What does this binder cover? It lies across a mostly helical face of its target, the YdbL family protein from Photobacterium leiognathi. Greasy side chains form the middle of that face, and lysines, an arginine and a few acids surround them.

Target (possibly one domain of the full protein): MALTLQQAKQQGLIGEANTGYVASVQSEPTAQVKQLVDDTNQKRKLGYQQISQQNNMSIEEVTALGRAKAKQKTLPGYYFQTKTGEWIKK

Starting binder, a 94-residue minibinder: NRRERRRLARLLRNLPTASDATIREIQEIVRRMTDDEFDQFMEDMRRDPFSPEQLLLELAREEGGGGGRRRRRRNRRRFLAYLEISLLSVLEDQ

This is the structural model for those sequences.
Amino acid sequence: MALTLQQAKQQGLIGEANTGYVASVQSEPTAQVKQLVDDTNQKRKLGYQQISQQNNMSIEEVTALGRAKAKQKTLPGYYFQTKTGEWIKK
Amino acid sequence: NRRERRRLARLLRNLPTASDATIREIQEIVRRMTDDEFDQFMEDMRRDPFSPEQLLLELAREEGGGGGRRRRRRNRRRFLAYLEISLLSVLEDQ
């Protein structure tokens, strides 16, 4: 019954933002979508922070690499955000 | 050496489906390279039509300022960090 991140991406509700994090594609997401976004991003931030410390890199640098990787892994038909903030299906 | 560089190129062609062990093997090889060997490896990858182009594009786009030795060491750190990001399970939820 609970919505998964993969299901939300498949439905076009969540995509890979130009920040290295996920975000709602919709301007007014449901509480369920907002919770998924927050939960996913909390885990990503911790991962980026760990890599930042381990490699003596700024969090900004690591997060930018994370953005590149997340865009690479975005499946055809799923959303990613351009540098100008536009949402595009890959 | 040339044999090791060829092995690395083959490993990278399978990067999207590479096991954690393979990713860590790649990291170890890159860590052992001299700065000159790494620069040659990156140039070889830029010219290889089967290279992991997304990685090379992001390294090129997001290069900071600075020159010479500092840029080389930063580029190797960025390459290794990109591989480490591939090991994060939170991105596998894609």

Which residues meet? The binder's last helix does most of the work. Its I85 and L88 cover the target's I51, L65, G66, G47 and Y48, while A81 and R77 rest on the target's M57. Around them, the binder's R74 and R78 pair with the target's E61, and the binder's S86 hydrogen-bonds to the target's K69. The binder's E62, one helix earlier, pairs with the target's R67.

How is any of this known? Structures and binding effects alike are computed here, not measured, and whether any of these designs really binds is unknown. Each step is compared with the template, the best design so far.

## R78G + I85A

Do the mutations R78G and I85A make this a weaker binder of the target? Yes, much weaker, by prediction, so the template stays. In the template, R78 forms a salt bridge with the target's E61, and I85 covers I51, L65, G66 and K69. The model finds no reliable placement for the variant, so new contacts can't be read. Losing a charge and a greasy side chain together probably leaves too little grip, though the pair can't be separated.

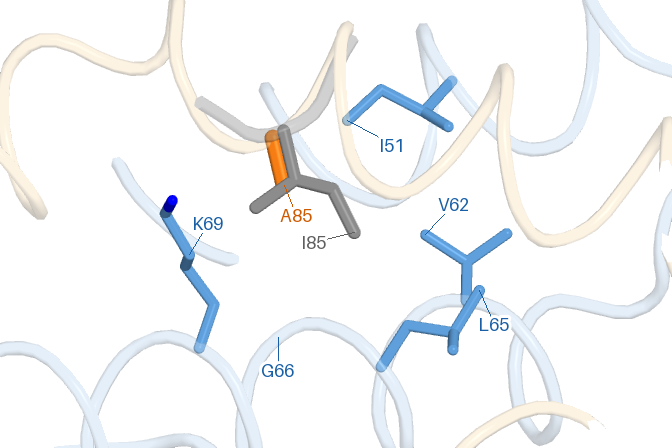
I85A, with the old side chain in gray, the new one in orange and the target's I51, V62, L65, G66 and K69 in blue. Throughout, dashed lines are the polar contacts of just the one model drawn; some don't hold up in repeat predictions, and the text doesn't count them.

## A81L + S86Y

Is binding preserved, improved or reduced following A81L and S86Y? Greatly reduced, the model predicts, and the template is kept. A81 is a small residue against the target's M57, and S86 hydrogen-bonds to K69. Again the variant has no dependable pose. Both mutations add bulk, which may crowd a close-fitting helix, but either one could be responsible.

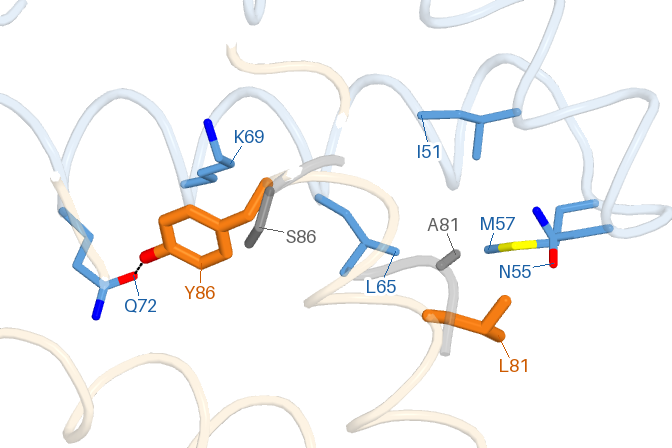
A81L and S86Y, with the target's I51, N55, M57, L65, K69 and Q72.

## A81R + L88V

Would A81R and L88V compromise the binder's hold on the target? Very likely, and severely, according to the prediction; the template doesn't change. A81 touches the target's M57, while L88 sits on G47, Y48 and I51. No trustworthy pose emerges. A long, charged arginine seems a poor partner for greasy M57, and valine is shorter than leucine, so either change might hurt.

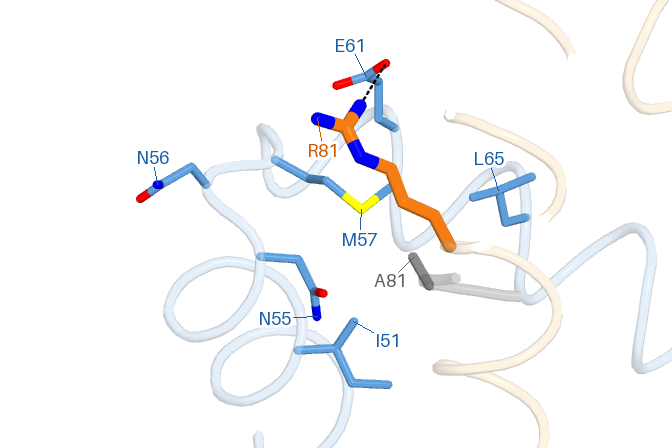
A81R, with the target's I51, N55, N56, M57, E61 and L65.

## V90T

Does V90T, on its own, make this a weaker binder? Not weaker; stronger, in the prediction, and it becomes the new template. V90 lies against the target's K43 and R44, whereas T90 has only a faint contact with K73. The binder shifts, and its S89 now hydrogen-bonds to K73 through both side chain and backbone. Some greasy contacts with I51 disappear. A polar threonine may simply suit these charged surroundings better than valine.

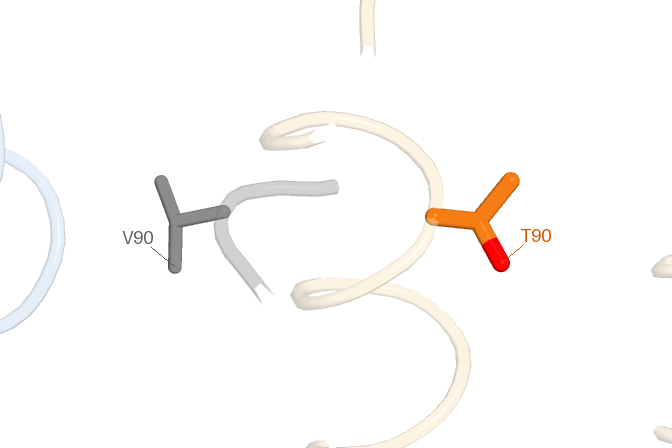
V90T, with the old binder laid onto the new pose; no target residue is close enough to be drawn.

## A81V + D93L

Is binding preserved, improved or reduced following A81V and D93L? Roughly preserved, as modelled, so the template stays. V81 still touches the target's M57 and adds N55 and L65. D93 gives up a salt bridge with K73 and a hydrogen bond to Q6, while L93 lies along K69, A70 and K73. The new greasy contacts perhaps offset the lost charge pairing.

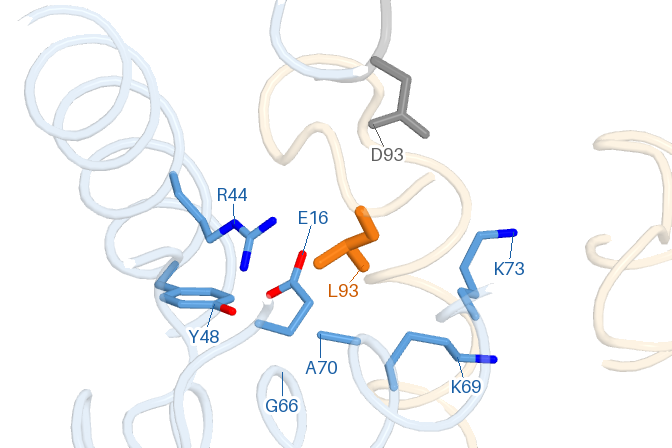
D93L, with the old binder laid onto the new pose and the target's E16, R44, Y48, G66, K69, A70 and K73.

## R78F + S86Q

Would R78F and S86Q compromise the hold on the target? Probably not; the predicted hold stays about the same, and the template is unchanged. R78 has a salt bridge with the target's E61. F78 loses it but rests on M57, E61 and L65. Q86 keeps the hydrogen bond to K69 that S86 makes. A large aromatic ring can plausibly replace the charge here, because greasy neighbors are in reach.

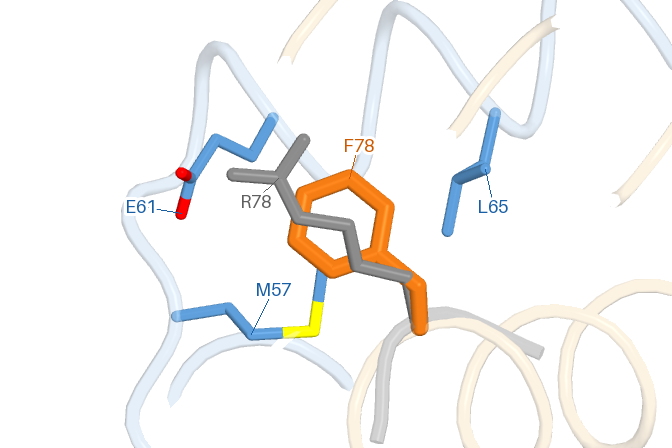
R78F, with the target's M57, E61 and L65.

## A81E + T90S

Do A81E and T90S make this a weaker binder? Yes, far weaker, the prediction says, and the template remains. A81 sits against the target's M57; T90 hardly touches K73. The model can't place this variant with any confidence. Putting a negative charge against a greasy methionine is the likelier problem, though T90S is never tried alone.

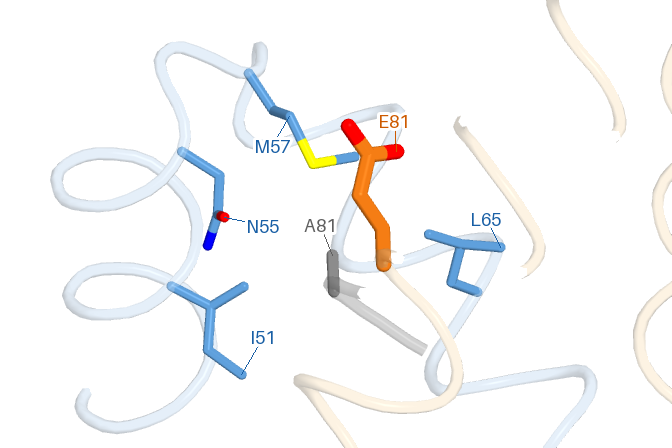
A81E, with the target's I51, N55, M57 and L65.

## Q27I + L55P

Is binding preserved, improved or reduced following Q27I and L55P? Improved, by prediction, and both mutations pass into the template. Residue 27 has no steady contact with the target before or after. L55 lies on the target's A68 and Q72, contacts that P55 doesn't hold in this model. The only gain is S89 resting on K73, so the contacts don't explain the result.

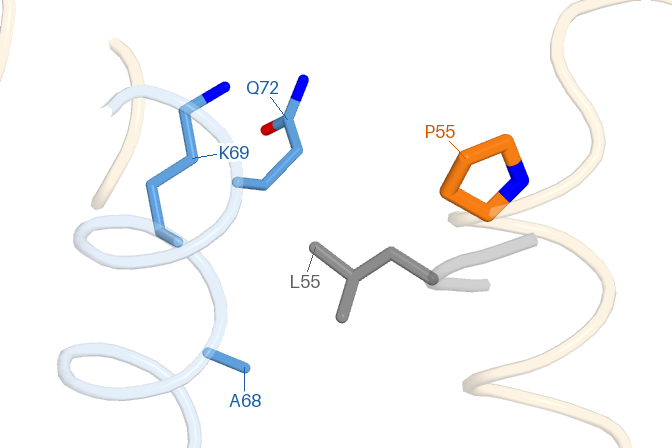
L55P, with the target's A68, K69 and Q72.

## E63Y + E84Q

Would E63Y and E84Q compromise the hold? Unlikely; the predicted hold tightens by a large margin, and the pair joins the template. E63 sits near the target's E61, two negative charges close together, and Y63 removes that clash without making a steady contact. Q84 keeps E84's contact with I51 and hydrogen bond to N55. Elsewhere, the binder's E53 gains a salt bridge with K69, and the backbone of its Q54 a hydrogen bond to Q72. Relief from like charges may contribute, but the two mutations aren't separated.

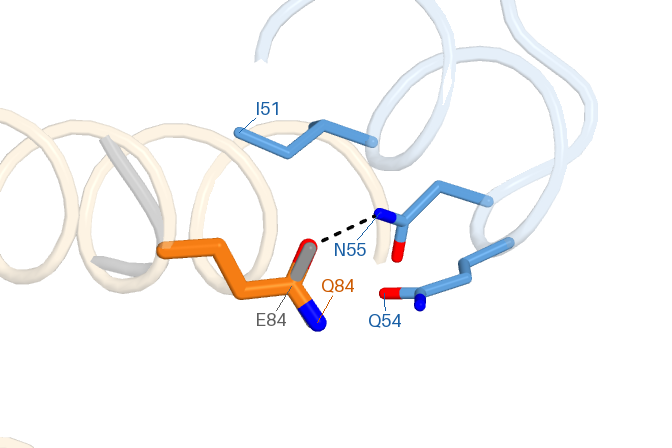
E84Q, with the target's I51, Q54 and N55.

## L88M + S89P

Do L88M and S89P make this a weaker binder? Yes, much weaker, as predicted, so the template holds. M88 keeps L88's contacts with the target's G47 and Y48 and adds R44 and I51. S89, however, hydrogen-bonds to K73 through side chain and backbone, and P89 has no steady contact at all. Proline lacks the backbone hydrogen that most residues carry and tends to disturb a helix, which probably matters here.

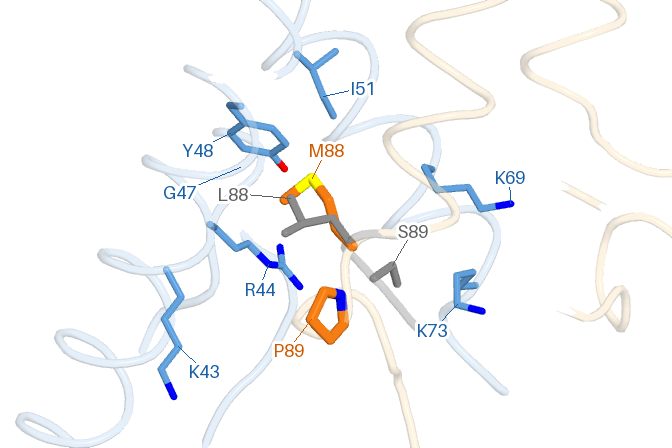
L88M and S89P, with the target's K43, R44, G47, Y48, I51, K69 and K73.

## R78A

Is binding preserved, improved or reduced following R78A alone? Sharply reduced, the model predicts, and the template stays. In this template R78 lies on the target's M57, and A78 only grazes M57 and L65. The binder shifts, and E53 and Q54 lose their contacts with K69 and Q72. Alanine is probably too short to cover this spot.

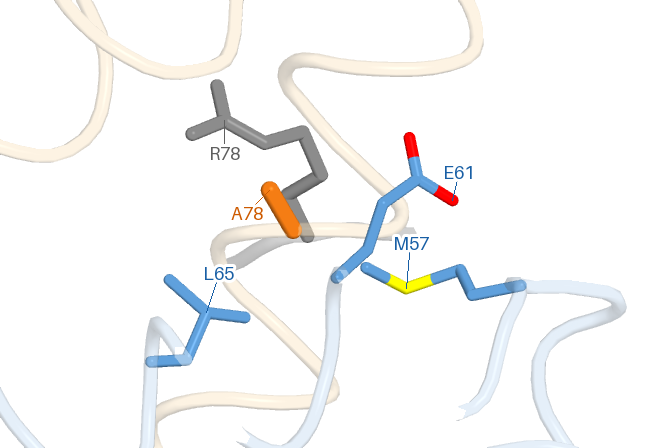
R78A, with the target's M57, E61 and L65.

## S19D + E92N

Would S19D and E92N compromise the hold? Likely yes; the hold is predicted to be weaker, and the template is kept. Residue 19 never steadily touches the target. E92 rests on L5 and forms a salt bridge with R44, despite sitting near the like-charged E16. N92 scarcely meets K73. Asparagine carries no charge, so the lost pairing with R44 is a reasonable suspect.

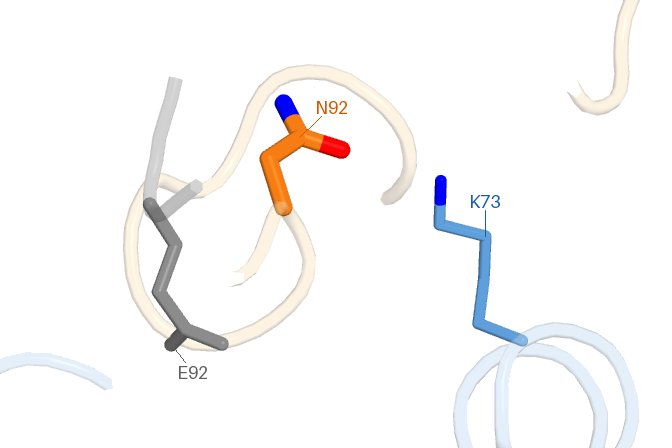
E92N, with the old binder laid onto the new pose and the target's K73.

## N14G + D36E

Do N14G and D36E make this a weaker binder? Not weaker, just about equivalent by prediction, so the template doesn't change. Neither position has a steady contact with the target before or after, which fits the small effect.

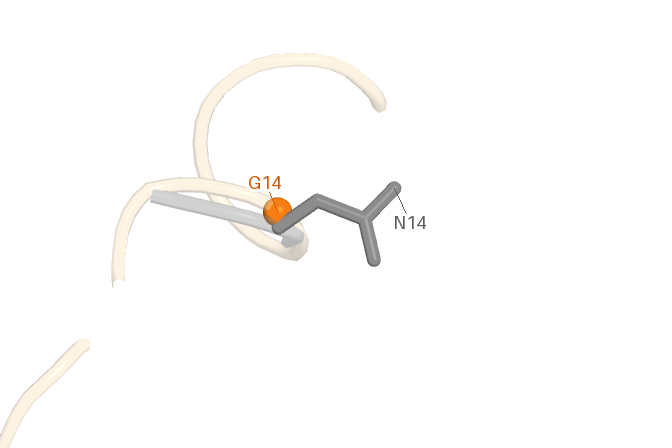
N14G; no target residue is close enough to be drawn.

## R78A + L88M

Is binding preserved, improved or reduced following R78A and L88M? Greatly reduced, in the model's estimate, and the template stays. A78 again barely reaches the target's M57 and L65. M88 adds contacts with R44 and I51, yet these don't rescue the design. The short alanine is a likely cause, since R78A alone is also predicted to do great harm.

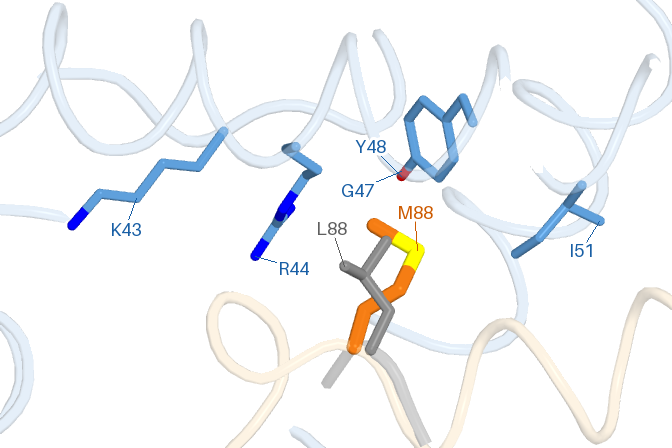
L88M, with the target's K43, R44, G47, Y48 and I51.

## G64A + R78A

Would G64A and R78A compromise the hold? Very likely, and badly, on the prediction; the template is retained. Residue 64 has no steady contact with the target either way. A78 loses most of R78's cover over M57, although R77 now rests there. E53 and Q54 again let go of K69 and Q72. The loss of size at position 78 probably dominates.

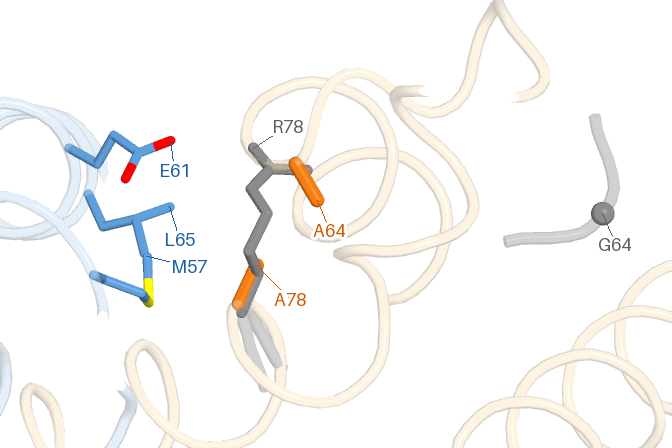
R78A and G64A, with the target's M57, E61 and L65.

## R78A + L91I

Do R78A and L91I make this a weaker binder? Yes, far weaker, according to the model, and the template stands. Residue 91 has no steady contact before or after. A78 once more just skims M57 and L65. Y82 gains a hydrogen bond to Q72, but that doesn't appear to compensate for the missing bulk at 78.

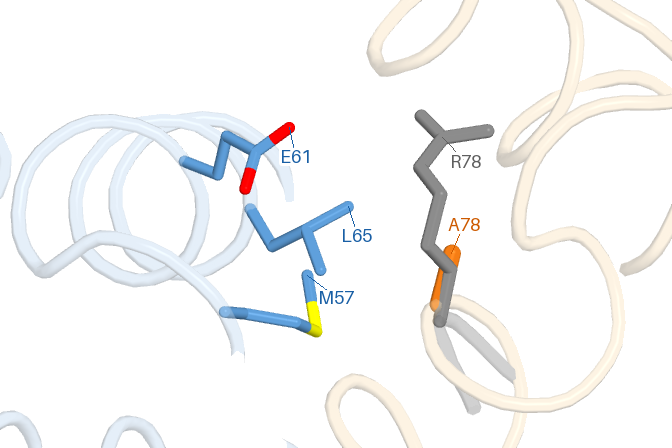
R78A, with the target's M57, E61 and L65.

## L88M + L91I

Is binding preserved, improved or reduced following L88M and L91I? Strongly reduced, by prediction, so the template stays. M88 reaches R44, G47, Y48 and I51, and I91 newly touches R44 and Y48. Meanwhile S86 no longer rests on K69, and the backbone of S89 loses its hydrogen bond to K73. The added contacts don't explain the drop.

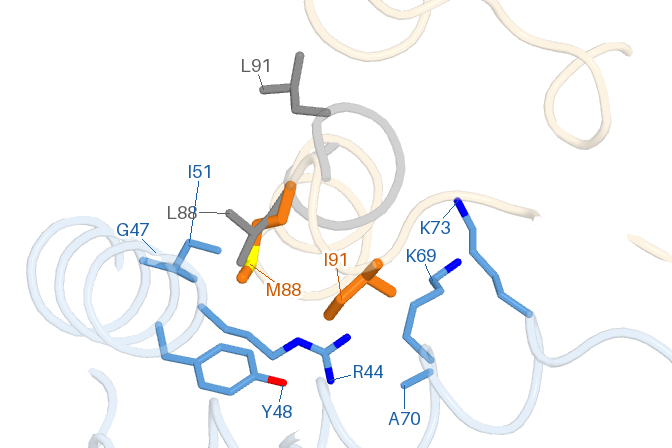
L88M and L91I, with the target's R44, G47, Y48, I51, K69, A70 and K73.

## The final design

Which design is predicted best? The template that has stood since E63Y + E84Q, which also carries V90T, Q27I and L55P. It is predicted to bind far better than the start.

Final binder: NRRERRRLARLLRNLPTASDATIREIIEIVRRMTDDEFDQFMEDMRRDPFSPEQPLLELAREYGGGGGRRRRRRNRRRFLAYLQISLLSTLEDQ

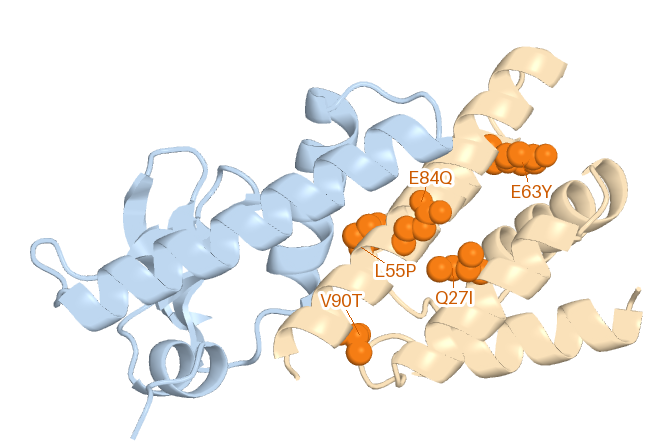
The whole final complex, target in pale blue and binder in pale orange, with the side chains that differ from the start as orange spheres.

## What this target wants

Which binder positions carry the interface? Mostly those on the last helix. At 78, the predictions favor a large side chain over the target's M57: arginine works, phenylalanine holds level alongside S86Q, and alanine alone does great harm. At 81, they favor something small and uncharged, alanine or perhaps valine; leucine, arginine and glutamate all fail, though always with a partner mutation.

What suits the greasy center? Leucine at 88, against G47 and Y48. Valine and methionine both fare far worse there, but never alone, and methionine does so despite extra contacts. Isoleucine at 85 covers L65 and G66, and its one replacement, alanine, fails beside R78G.

And the charged rim? The predictions favor hydrogen-bonding side chains near K69 and K73: serine or glutamine at 86, and serine, not proline, at 89. Threonine beats valine at 90. Glutamate at 92 seems worth keeping for R44, and E53 pairs with K69 in the final design. Position 93 seems to accept aspartate or leucine.

What is best avoided? Probably a negative charge facing E61, bulk or charge against M57 from position 81, and a short side chain at 78.